# Side-chain recognition between a minibinder and a plasmid stabilization protein

An exposed protein surface that mixes hydrocarbon with charge poses a double problem: a partner must cover the nonpolar groups without stripping the charged ones of water and leaving them unpaired. A plasmid stabilization system protein from Hyphomicrobiales presented such a site, with leucine, proline and tryptophan lying among arginine and glutamate side chains.

Target sequence: MKIVYLPQTRADLRWMKDYYTQVFPQGARYARLRFQNAERLLKDNPEIGRPGALPGTRELVIARTPFIILYRIQMDRIEILRIWDGRSIRQSSTTEDPS

The starting binder, a three-helix protein of 81 residues: MDFEELSEEQFYLFFKFGLAVRSFRKRAKKRKSITKKDLKSYDDQAVKTFKKLVKEKDLEKVKKIVESGIRYMNKILKEAQ

In silico complex, binder last:
Amino acid sequence: MKIVYLPQTRADLRWMKDYYTQVFPQGARYARLRFQNAERLLKDNPEIGRPGALPGTRELVIARTPFIILYRIQMDRIEILRIWDGRSIRQSSTTEDPS
Amino acid sequence: MDFEELSEEQFYLFFKFGLAVRSFRKRAKKRKSITKKDLKSYDDQAVKTFKKLVKEKDLEKVKKIVESGIRYMNKILKEAQ
Repeated sequence: MKIVYLPQTRADLRWMKDYYTQVFPQGARYARLRFQNAERLLKDNPEIGRPGALPGTRELVIARTPFIILYRIQMDRIEILRIWDGRSIRQSSTTEDPS
Repeated sequence: MDFEELSEEQFYLFFKFGLAVRSFRKRAKKRKSITKKDLKSYDDQAVKTFKKLVKEKDLEKVKKIVESGIRYMNKILKEAQ
């Protein structure tokens, strides 16, 4: 089963590239390897993730990184919808966010 | 659901709503005044809202639906003890 990154991940991937280039370059090699392993895990076992924030989606935490992959399983592919820092979930979306 | 045709802002709003629903359910489950029947009712309402959101192409309407839903969930939590 092949992996497809949907257009909305473009900003996520850019942010991650900038982070590992400018802020945390020492982790870049290990992050790439862990992302590659996460893709491999998804290809081998698409249902490995937990139920995701959007209906019909799943989430996989990339081991030893703060990053989470939001994905869904289609008939012929796994679609990556978002990749984000799990710590920023608390900052970007709560039911008591200021209005 | 054809997520490929959503703008980044539409997808962000969908995702924001989804995270809010998950946060709401986790917090509501801890409230003594909120029953299992209430939780099921809230879950059903969330599903209905998602179905409405995926059909809506007007960004302004998507934004209003998401904001209203979040405001409603915050009101429930504020009133529950």

All structures and binding outcomes described here came from computational prediction rather than measurement. Each mutant was compared with the parent sequence, meaning the best design up to that point.

## F3R and F50N

The F3R/F50N mutant was predicted to bind more weakly. In the parent sequence, Phe3 of the N-terminal loop had rested against target Leu54, Thr57, Arg72 and Leu81, while Phe50 of helix 2 covered target Leu54 and Pro55. The mutant could not be placed reliably. Polar side chains probably suited these largely nonpolar contacts poorly, but the two effects could not be separated.

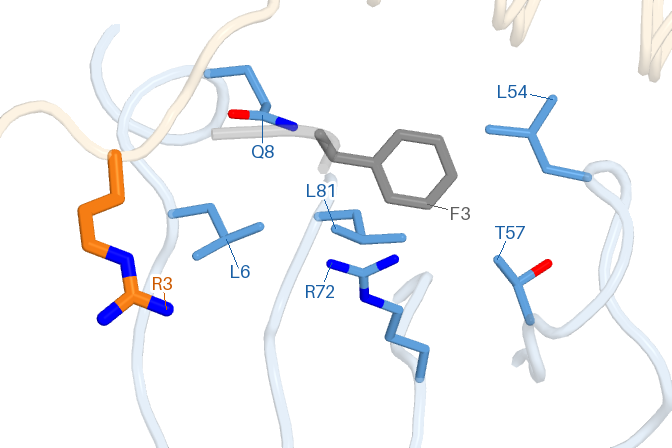
F3R, overlaid on the parent's pose near target Leu54, Arg72 and Leu81, with the old side chain gray, the new one orange and target residues blue. Dashes in these pictures mark polar contacts in a single prediction; the text counts only contacts that most of the models share.

## E4D and F11S

Predicted binding was far weaker with E4D and F11S. The binder's loop residue Glu4 had formed a salt bridge with target Arg77, and Phe11 of helix 1 had lain against target Gln8, Leu54, Leu81 and Arg82. No dependable pose emerged, so the shorter acid, the missing ring or both may have been responsible.

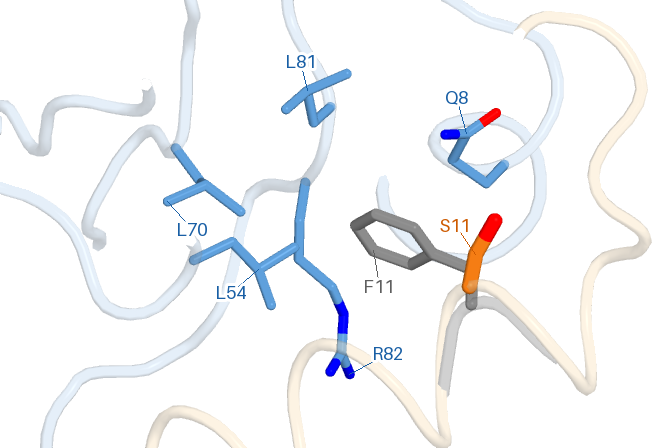
F11S, overlaid on the parent's pose near target Gln8, Leu54, Leu81 and Arg82.

## F3Y and E8Q

Together, F3Y and E8Q gave a much higher predicted affinity, and both were carried forward. Binder Tyr3 preserved the phenylalanine's packing and added hydrogen bonds to the backbone of target Pro55 and, through its own backbone, to target Gln8. Binder position 8, in helix 1, only grazed the target before and after. A ring that could also hydrogen-bond offered a plausible explanation, although neither substitution was tested alone.

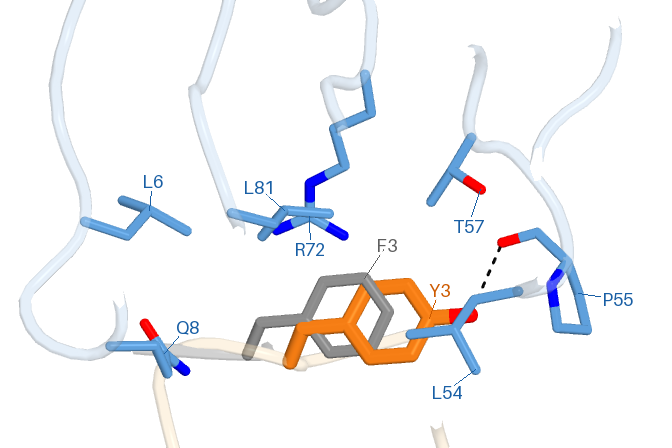
F3Y among target Gln8, Leu54, Pro55, Thr57, Arg72 and Leu81.

## F15W and K16N

The helix 1 mutant F15W/K16N underperformed in silico. Binder Phe15 had contacted target Ala53, Leu70, Arg82 and Trp84; tryptophan exchanged Arg82 and Trp84 for Glu59 and Ile89. Binder Asn16 made only glancing contact, and Tyr3 lost its backbone hydrogen bond to target Gln8. The bulkier ring may have shifted the fit, though a contribution from K16N remained possible.

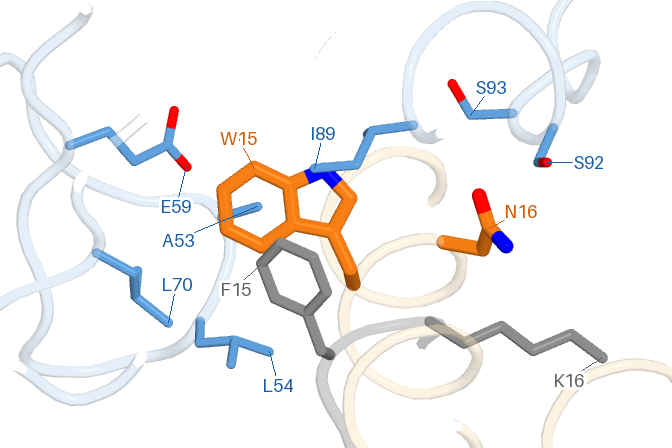
F15W and K16N near target Ala53, Glu59, Leu70, Ile89 and Ser92.

## E5N and R27K

Predicted affinity was essentially unchanged by E5N and R27K, and the parent sequence was retained. Neither the binder's loop position 5 nor its helix 1 position 27 held a persistent target contact, before or after, which probably explained the tolerance.

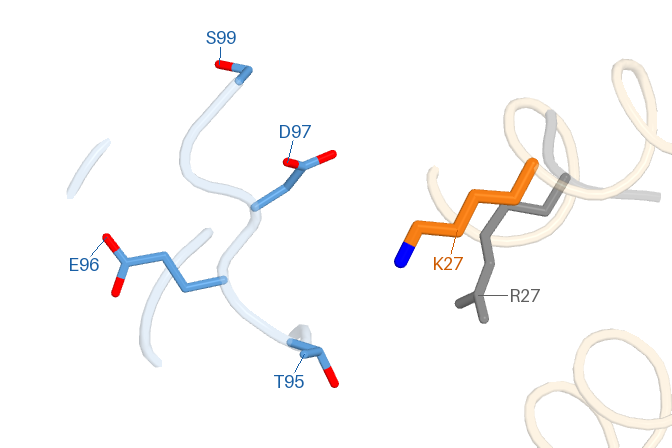
R27K near target Thr95, Glu96 and Asp97.

## F50D

With F50D alone, the binder was predicted to bind far more weakly. The helix 2 phenylalanine had covered Leu54 and Pro55 in a target loop, whereas aspartate scarcely reached Pro55. A short carboxylate offers little nonpolar surface and is costly to dehydrate, so this patch appeared to need hydrophobic cover, consistent with the earlier mutant containing F50N.

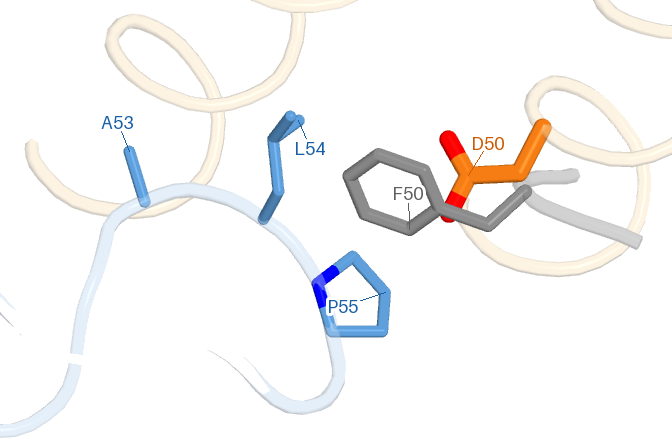
F50D beside target Ala53, Leu54 and Pro55.

## F11L and L19N

Combining F11L and L19N in helix 1 lowered predicted affinity. Binder Leu11 still met target Gln8, Leu81 and Arg82 but no longer reached Leu54. Binder Asn19 only brushed target Ala53 and Ile89, against which leucine had fitted. Both substitutions reduced nonpolar contact, and either could have caused the decline.

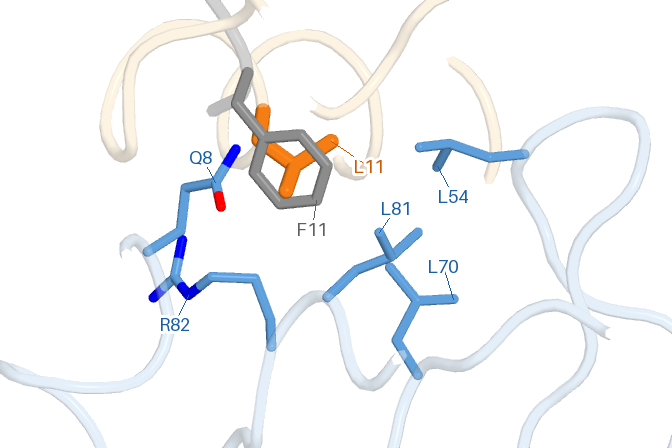
F11L among target Gln8, Leu54, Leu81 and Arg82.

## N74F

N74F made no appreciable difference to predicted binding. Binder Asn74, in helix 3, had hydrogen-bonded to target Thr95 in the starting design, but had no stable partner in the current parent sequence. Phenylalanine found none either, so its added hydrophobic surface apparently went unused.

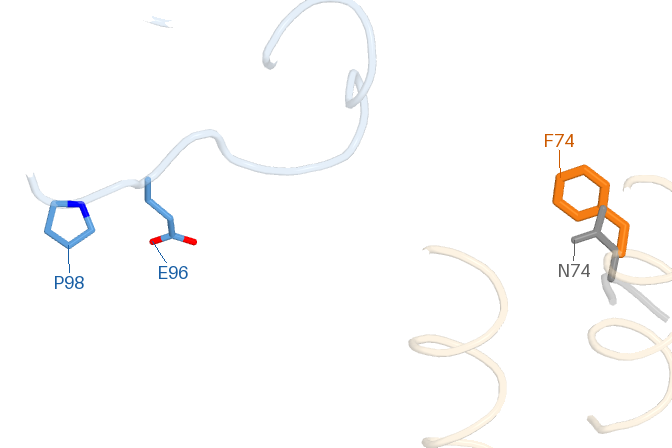
N74F near target Glu96 and Pro98.

## A20M

The A20M mutant performed about as well as the parent sequence in silico. Alanine at this helix 1 position had made no lasting contact, and the longer methionine merely skimmed target Ser93. Like N74F, it was not carried forward.

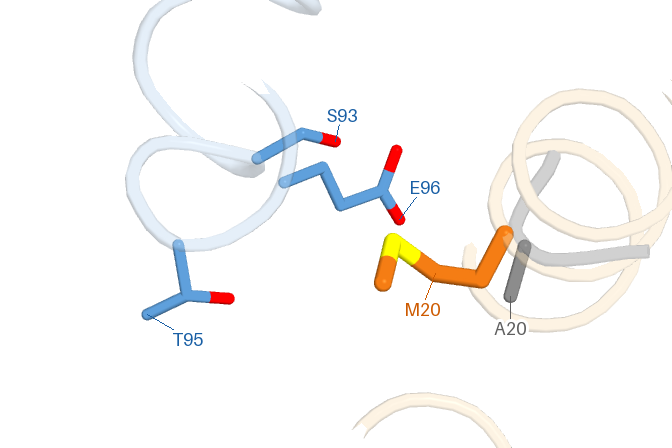
A20M near target Ser93, Thr95 and Glu96.

## R22L

Predicted affinity was much lower after R22L. Binder Arg22, in helix 1, had formed a salt bridge with target Glu59 despite the nearby positive charge of target Arg50. Leucine settled against target Ala53 but could not pair with the acid. The ion pair seemed to be worth more than the new packing and the relief of repulsion combined.

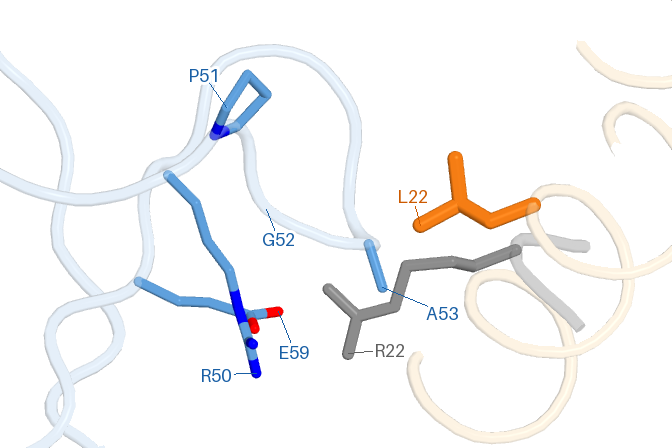
R22L beside target Arg50, Ala53 and Glu59.

## F15Y and R27K

F15Y with R27K left predicted binding about the same, and the pair was not adopted. Binder Tyr15 kept target Ala53 and Trp84, gave up Leu70 and Arg82, and gained Ile89 and a hydrogen bond to Glu59. Binder Lys27 formed a salt bridge with target Asp97. Gains and losses may have cancelled.

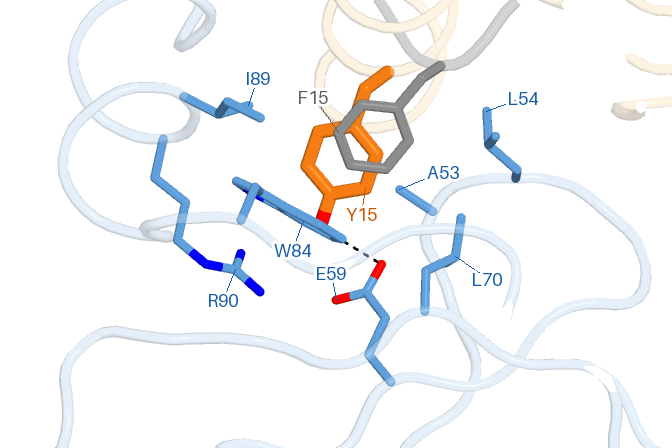
F15Y among target Ala53, Glu59, Leu70, Trp84 and Ile89.

## I70Q

The helix 3 substitution I70Q weakened predicted binding. Isoleucine had made no sustained target contact and glutamine only grazed target Thr95, so local contacts did not explain the result. Farther away, binder Tyr3 lost interactions with target Gln8, Arg72 and Leu81, suggesting an indirect effect on the binder's shape or seating.

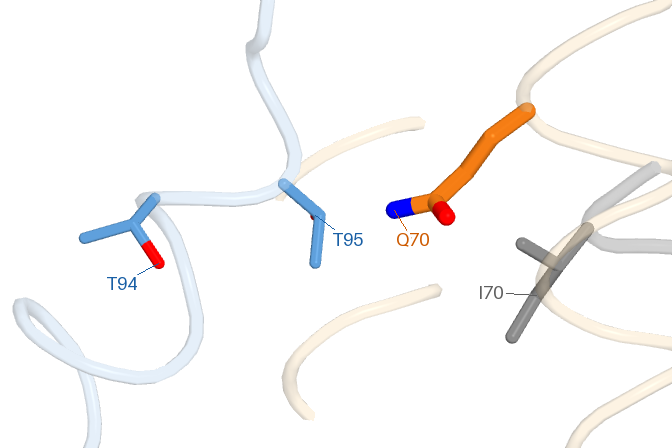
I70Q near target Thr94 and Thr95.

## F14V

The F14V mutant was predicted to bind more tightly and became the parent sequence. Both side chains at this helix 1 position made only marginal contact with target Leu54. However, binder Phe15 now reached that leucine and binder Tyr12 hydrogen-bonded to target Asp12, while binder Tyr3 lost some packing. The smaller residue may have let the helix settle differently. A salt bridge from binder Glu4 to target Arg72 also formed, but had appeared in underperforming mutants too.

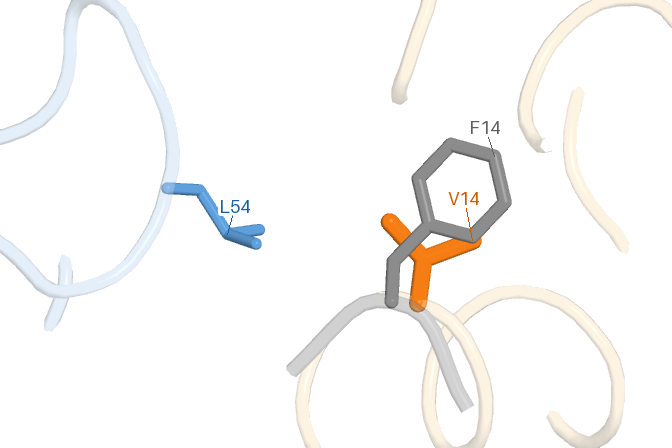
F14V beside target Leu54.

## Y12D and R27K

The Y12D/R27K mutant outperformed the parent sequence in silico, and both substitutions were kept. In helix 1, binder Tyr12 had hydrogen-bonded to target Asp12 and Arg82 and leaned on that arginine; the new aspartate formed a salt bridge with it. Binder Lys27 lost the contacts that arginine had made in this parent with target Thr95 and Glu96. Charge pairing was the likelier source of the gain, since earlier mutants containing R27K had been neutral, but Y12D was not isolated.

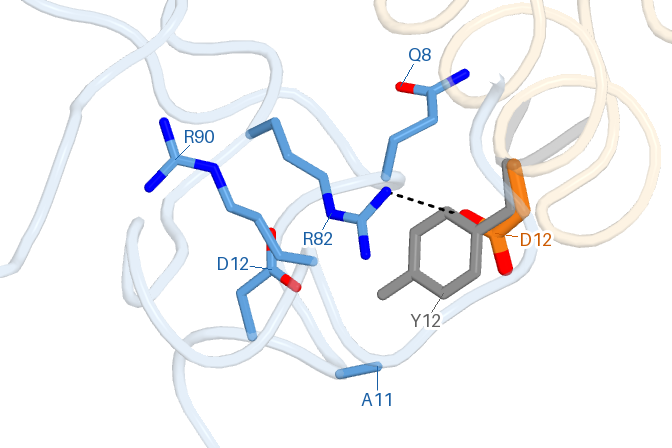
Y12D near target Gln8, Asp12, Arg82 and Arg90.

## E5N and F11L

With E5N and F11L, predicted binding was weaker, and the parent sequence stood. Binder Leu11 retained target Gln8 and Arg82 but lost Leu54 and Leu81, while Asn5 gave up a faint contact with target Gln8. E5N had been tolerated in another pairing, which suggested that leucine was too small to replace the ring.

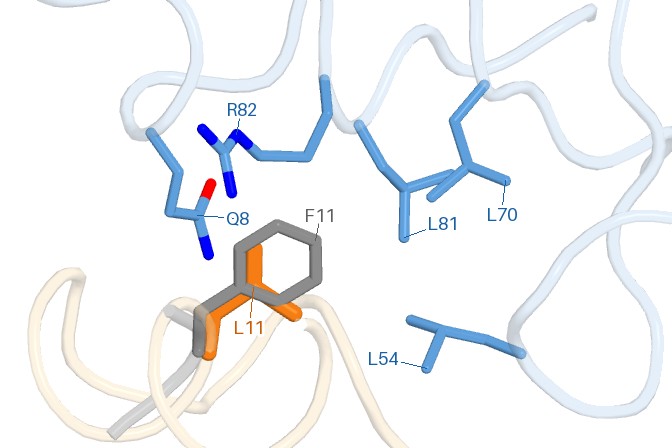
F11L among target Gln8, Leu54, Leu70, Leu81 and Arg82.

## K26R and V47L

Predicted affinity stayed roughly level with K26R and V47L, and neither was kept. Binder position 26, in helix 1, had no regular partner with either side chain. Leu47 of helix 2 reached target Pro55, as valine had not, but the extra contact brought no evident benefit.

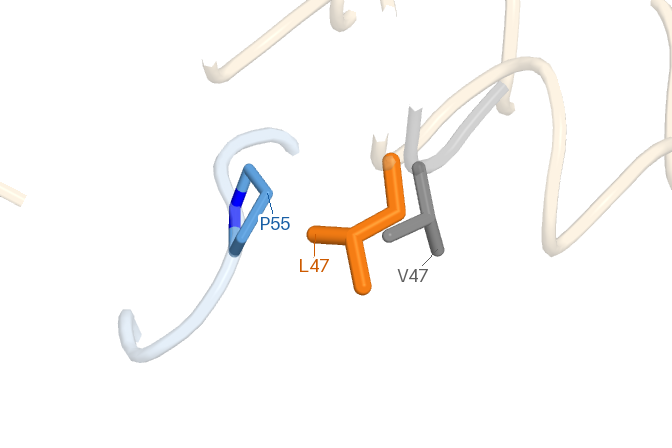
V47L beside target Pro55.

## The design with F3Y, E8Q, Y12D, F14V and R27K

The best design of the series carried these five substitutions. Its interface was modelled with confidence, and it was predicted to bind far more tightly than the starting binder.

Final sequence: MDYEELSQEQFDLVFKFGLAVRSFRKKAKKRKSITKKDLKSYDDQAVKTFKKLVKEKDLEKVKKIVESGIRYMNKILKEAQ

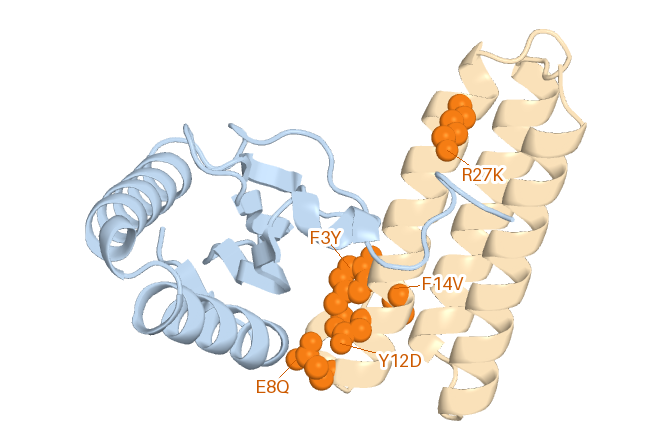
The final complex, with the target pale blue, the binder pale orange and side chains that differ from the start as orange spheres.

## What the predictions favored

The predictions favored aromatic cover around target Leu54, supplied by binder Tyr3, Phe11, Phe15 and Phe50, with binder Leu19 extending the nonpolar surface to target Ile89. Tyrosine suited position 3, where it also hydrogen-bonded to the target backbone, and valine was preferred to phenylalanine at position 14. Complementary charges bordered this core, pairing binder Arg22 with target Glu59 and binder Asp12 with target Arg82.

The clearest things to avoid were an acid at binder position 50 and loss of the positive charge at 22, followed by glutamine in place of Ile70. Paired substitutions argued, less conclusively, against arginine at 3, smaller residues at 11, tryptophan at 15 and asparagine at 19. Larger hydrophobic side chains at the peripheral positions 20, 47 and 74 brought no predicted gain. The favored binder placed its rings over the target's leucines and proline and met the neighboring charges with opposite ones.